Engineer: The target is a bacterial DUF4352 domain-containing protein, and the binder is a nanobody.

Target sequence: MKLTSAMLADAAQVTAGKLYVLGGAFDTITARSFPVVYRSLAVVLVAEVGPSDRNRDLSLRIALFDEDGGDMGVESLGNLRVGAPASIPAGAATVVPLVGAFGNVRFPGPGGYVFVVEHEGGELARIPFRLRLAP

Starting design: QVQLVETGGGLVQPGGSLRLSCTASGFKSFGGILHWVRQAPGKGLEWLSSIGSFGDKISYADSVKGRFTISRDNAKNTLYLQMNSLQPDDTAVYFCARKQYRRGEGLRDYWGQGTQVTVSS

Predicted structure:
């Protein structure tokens, strides 16, 4: 399994197989003061599930670290399973949109942060971003 | 290079108190979850306490609950451990620790050289 897209958004959901994204693809959050609570963050992923991963439970972990690698204690665990119906061509992959929603994420100060996406102990993606103090 | 520096250890009589401090150099901010651990002579590491990034989500080992208090001051980038009612079996080297994510290694614990606490008459 691999990710073809990974981004931040203010909010996102998957409904009827479609991905809906509000305020996506940013890398900077501006705050008036610190510490700050950011009420709604979403990690938006598009996975490509190949033949060897069909009919398996595929686990994902999304976790937040600071730019020095410090554990922020914010994580989401997800699981997905993609079948293998006979109508799928041999060797074909399935595209699966995924959302990790994080409410009320607290940030102690300005600086760099990163969401890391892991599967089976390996890193699939990292999504760096910054918190900036407003002028 | 991130370095953690523990201070405030020393010799104290049974029933006494000490306050340990931990500061960091090489960090842009001293964020994330922080821990206190200790190592008594000839023993392995013992986890004592953890504190979340904002000074909440505090936990303690049963051996120190009610006697030790963890706190942090994020404005000063400092972690504290208030130790009360110290007994001879609290004698150990005390370390502050931080879990760090590194690509290729995952989440690992890092700690400094420690500070010696000796409880004896």

How does it sit?

Analyst: All structures and binding effects here are predictions, not measurements. Numbering is sequential along each chain, with no antibody scheme.

The nanobody meets an acidic target loop and the strands beside it. In CDR1, K28 pairs with target E67, and I33 makes a backbone hydrogen bond with target D71. In CDR2, F54 rests against target P35, R106, F107 and P108, while D56 pairs with R106. In CDR3, Y101 covers target F65 and V116, and R98 and R103 form salt bridges with target D66 and E123, respectively.

Engineer: Does D56F+Y101R leave affinity intact?

Analyst: No, predicted affinity drops. D56F removes the charge facing target R106. Y101R replaces a ring that lies on hydrophobic target residues and hydrogen-bonds to target E123. Either loss could matter, but the variant has no reliable placement to inspect.

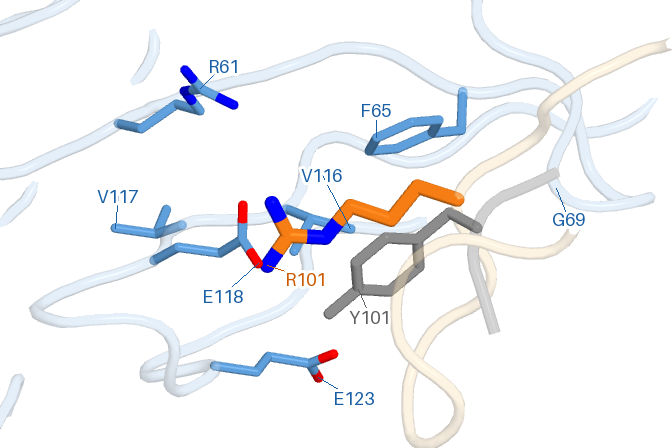
Y101R overlaid on the earlier pose near target F65, V116 and E123, with the old side chain gray, the new one orange and target residues blue. Here and below, any dashes link polar atoms that lie close in one sampled model; the text goes by what most predictions agree on, which may be fewer bonds.

Engineer: What is the net effect of F54Y+Q100V?

Analyst: A net loss in predicted binding. F54Y adds a hydroxyl to the ring beside the target's prolines, and Q100V removes a CDR3 hydrogen bond to the backbone of target D68. The new contacts are uncertain, and neither edit can be singled out.

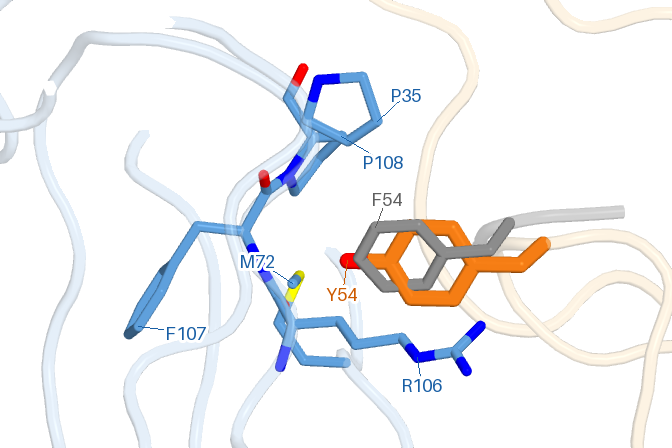
F54Y beside target P35, R106, F107 and P108.

Engineer: What's the effect of L34M+R108L?

Analyst: Neutral, with predicted binding about the same. Neither position, in CDR1 and CDR3 respectively, holds a steady target contact before or after, which may explain it. The starting design remains the incumbent.

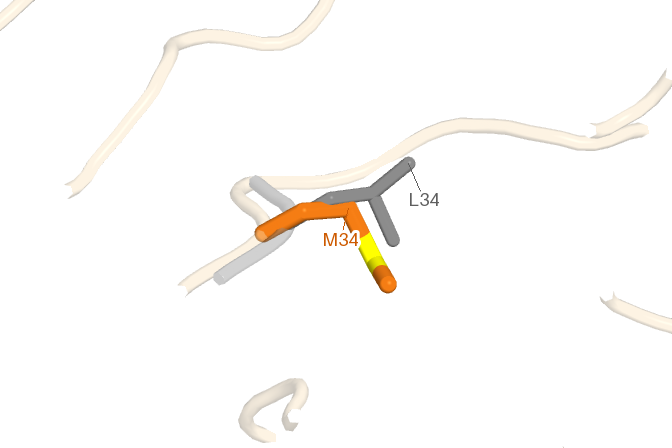
L34M, with no target residue close enough to draw.

Engineer: Good or bad for binding: S53G+F54Y?

Analyst: Bad, as modelled. Binder S53 only grazes target D71 and M72, but glycine could loosen CDR2, while the tyrosine hydroxyl may suit the proline patch poorly. No dependable pose emerges to settle it.

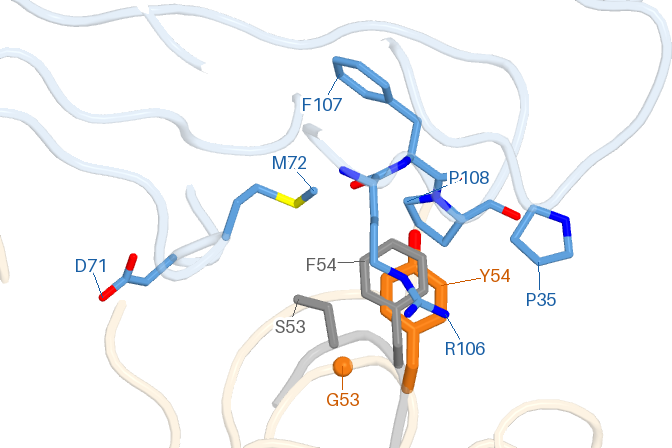
S53G+F54Y near target P35, D71, M72 and P108.

Engineer: Does affinity survive F54Q+Y101T?

Analyst: No, it is predicted to fall. Both aromatic rings give way to smaller, polar side chains. That plausibly weakens packing around target P108 and F65 at once, although where this variant sits is unclear.

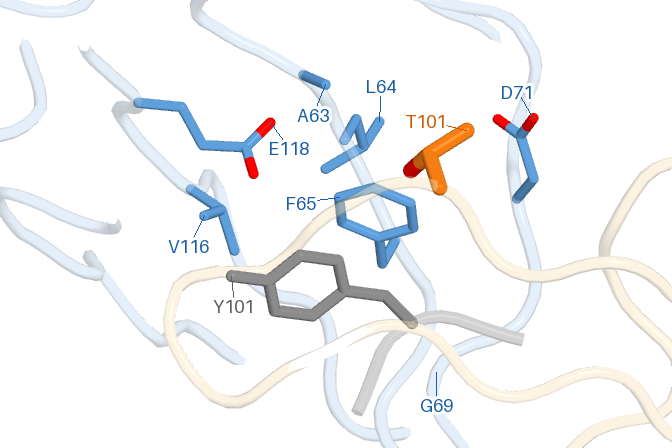
Y101T overlaid on the earlier pose near target F65, G69 and V116.

Engineer: What is the net result of altering the incumbent with R98N+Y101W?

Analyst: A predicted loss in binding. Neutral asparagine cannot keep the salt bridge to target D66. Tryptophan stays aromatic, but is bulkier and lacks the hydroxyl suited to target E123. With the pose unresolved, both explanations are inferences.

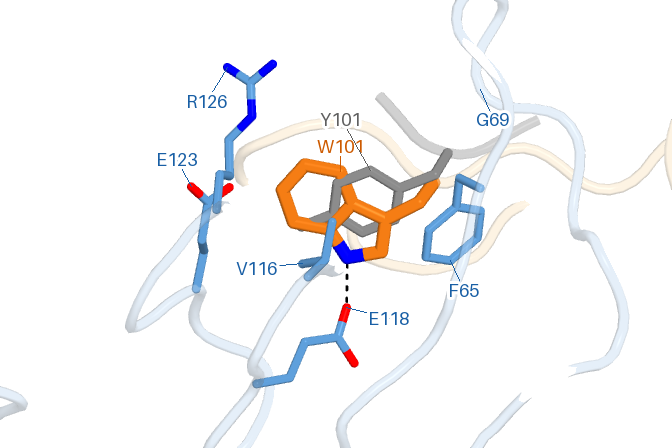
Y101W near target F65, V116 and E123.

Engineer: How does G32M+F54Y affect binding?

Analyst: Negatively, by prediction, and the placement is uncertain. G32 in CDR1 just brushes target D66 and D71, so methionine may crowd them. F54Y has now lost with three different partners, which casts suspicion on it without isolating it.

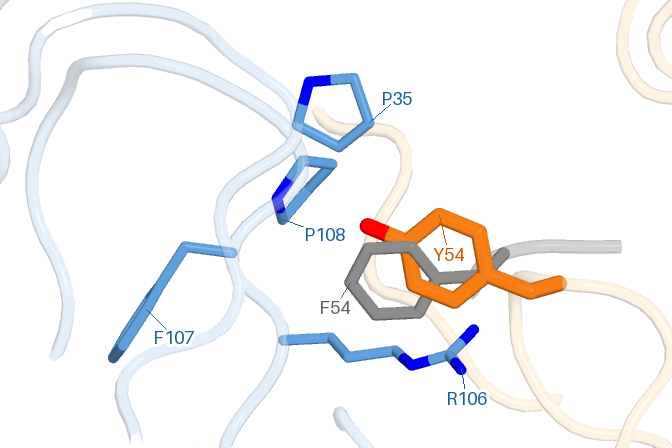
F54Y with target P35, R106, F107 and P108.

Engineer: Is D56N+R103K good or bad?

Analyst: Bad for computed binding. Asparagine gives up the charge pairing with target R106. Lysine stays positive but lacks the flat guanidinium of binder R103, which bridges to target E123 and lies against target R126. Even these conservative edits leave no trustworthy pose.

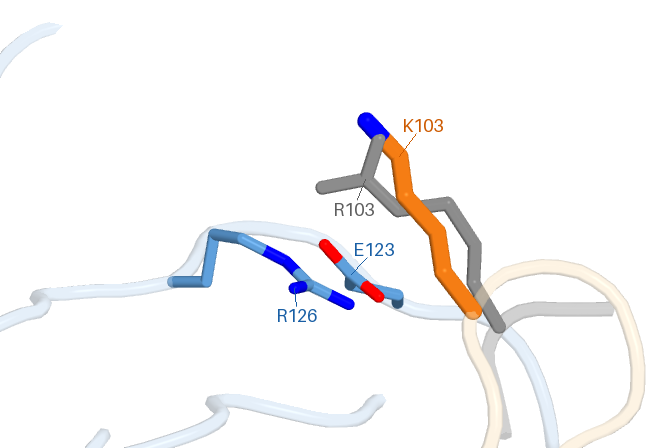
R103K beside target E123 and R126.

Engineer: Does Y101W+L107N preserve affinity?

Analyst: No, expected affinity drops. Both original CDR3 residues lean on target F65. Enlarging one and making the other polar may spoil that shared packing, though the new contacts cannot be assigned.

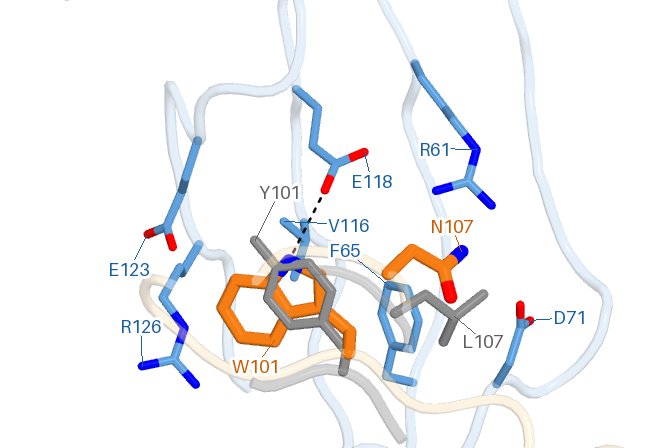
Y101W+L107N near target R61, F65, V116 and E118.

Engineer: What is the net effect of G32K+F54V?

Analyst: A net loss in modelled binding. Lysine complements the charge of target D66 and D71 but may not fit where glycine sits. Valine is hydrophobic, yet perhaps too short to span target P35 and P108. The pose is too uncertain to confirm either idea.

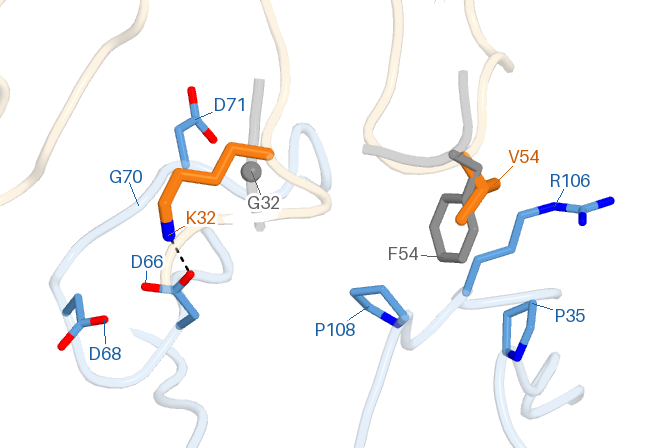
G32K+F54V near target P35, D66, D71 and P108.

Engineer: What's the effect of Q100V+L107R?

Analyst: Positive for predicted binding, so this becomes the incumbent. Binder V100 loses the hydrogen bond to target D68 but still touches target G69. Binder R107 trades contact with target F65 for salt bridges to target D71 and E118, and lies against target R61 despite their like charges. The bridges plausibly outweigh that repulsion, but neither edit is tested alone.

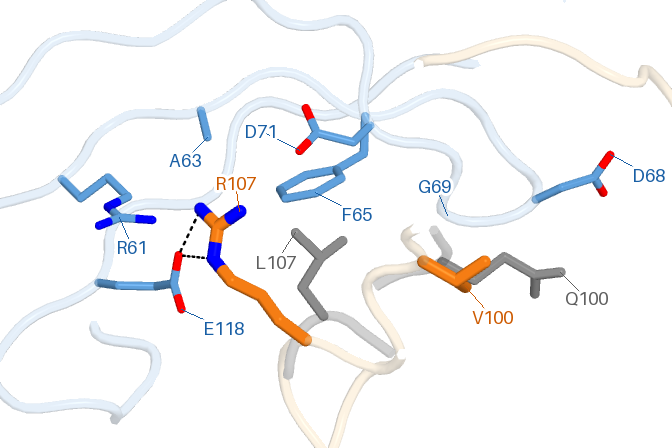
Q100V+L107R near target R61, G69, D71 and E118.

Engineer: Good or bad for binding: K28R+Y101L?

Analyst: Bad, with predicted binding far below the incumbent's. Binder K28 touches target E67 and hydrogen-bonds with D68, where bulkier arginine may fit differently. Leucine removes both the ring over target F65 and the hydroxyl reaching E123, a plausible cause, though the variant cannot be placed reliably.

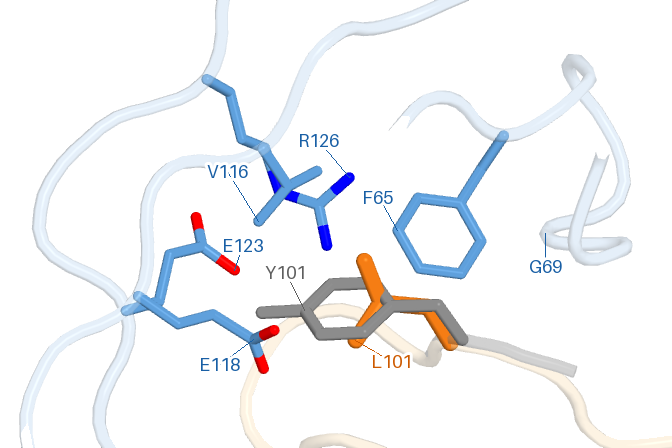
Y101L near target F65, V116 and E123.

Engineer: Does I33N+F54M leave affinity unchanged?

Analyst: No, predicted affinity actually increases, and both edits join the incumbent. Binder N33 keeps the backbone bond to target D71 but loses contact with G73. Binder M54 keeps target R106 and P108, gives up F107, and adds P35 and V37 relative to the previous incumbent. A flexible hydrophobic chain may follow this patch better than a ring.

Nearby, binder S53 now meets target P108, and binder D56 and K57 settle against target R106. Binder F27 loses contact with target D68, and binder R107 loses its bridge to target D71. Neither edit can take the credit alone.

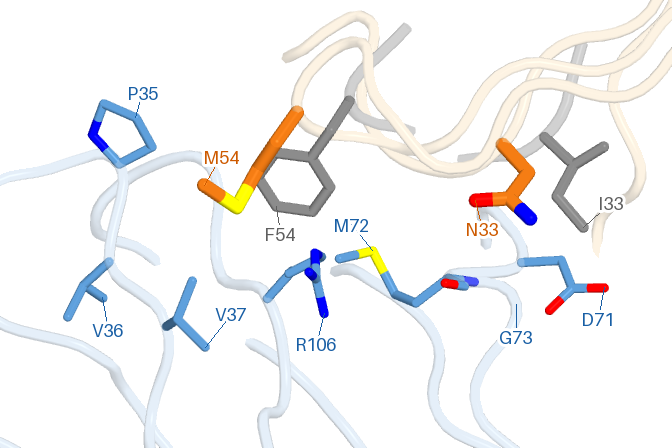
I33N+F54M near target P35, V37, D71 and R106.

Engineer: What is the net result of Y101R+R103S?

Analyst: A large loss in computed binding. Binder Y101 and R103 both hold target E123, and the tyrosine also covers target F65, V116 and E118. Serine is probably too short to reach E123, and arginine a poor substitute for the ring, but the new arrangement is unresolved.

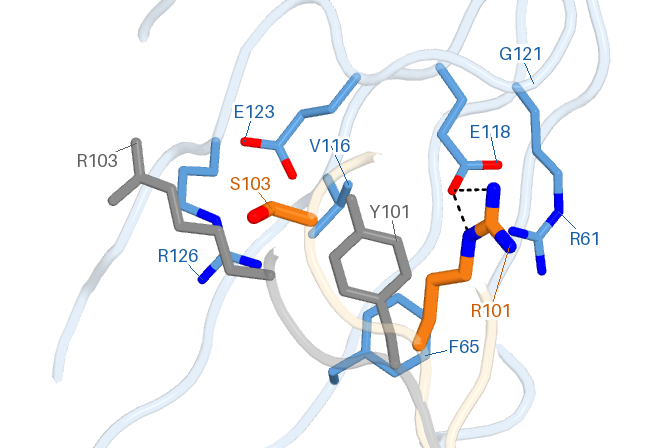
Y101R+R103S near target F65, V116, E123 and R126.

Engineer: What is the effect of G32D+N33S?

Analyst: Negative, by a wide predicted margin. Aspartate brings bulk and negative charge beside target D66 and D71, which likely repel it. Serine could in principle keep the backbone bond to D71, but no reliable pose shows whether it does.

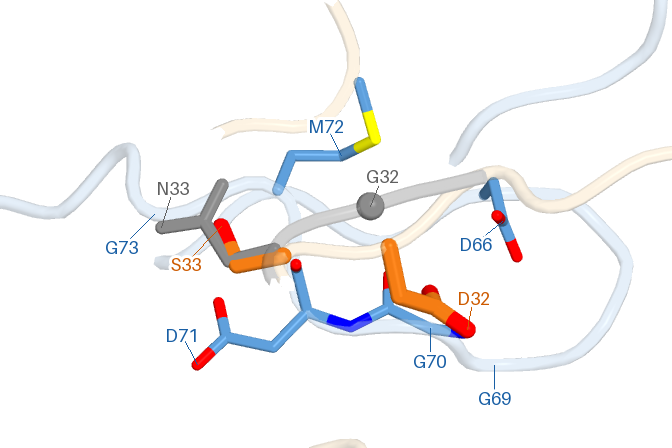
G32D+N33S overlaid on the earlier pose near target D66, D71 and M72.

Engineer: Which design is best overall?

Analyst: The one carrying I33N+F54M+Q100V+L107R. It is predicted to bind far better than the start, with moderate confidence in its interface.

Final design: QVQLVETGGGLVQPGGSLRLSCTASGFKSFGGNLHWVRQAPGKGLEWLSSIGSMGDKISYADSVKGRFTISRDNAKNTLYLQMNSLQPDDTAVYFCARKVYRRGEGRRDYWGQGTQVTVSS

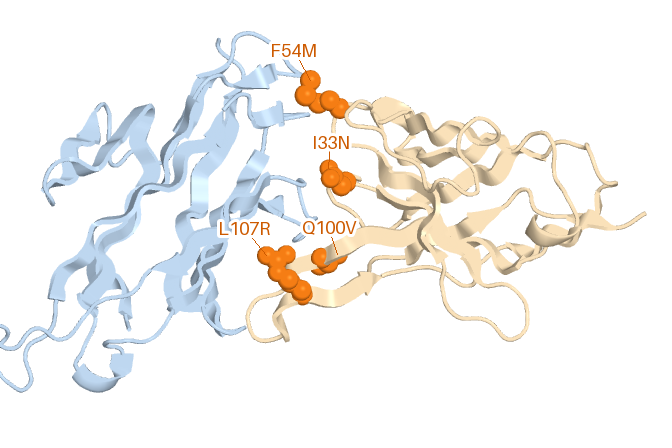
The final complex, with the target pale blue, the binder pale orange and side chains that differ from the start as orange spheres.

Engineer: What does this target want from a binder?

Analyst: The predictions favor tyrosine at binder position 101, covering target F65 and V116 while bonding to E123. Around it, they favor arginines at 98, 103 and 107, facing target D66, E123 and E118, respectively. In CDR2, they favor a sizeable hydrophobic side chain at 54, methionine in the best design, and aspartate at 56 against target R106. Binder N33, K99 and Y101 hold the target's acidic loop through backbone bonds, with V100 resting alongside.

They disfavor variants that replace binder Y101, add a side chain at G32, put a polar or short residue at 54, or remove the charge at 56, 98 or 103. Because all edits come in pairs, each of these preferences remains an inference.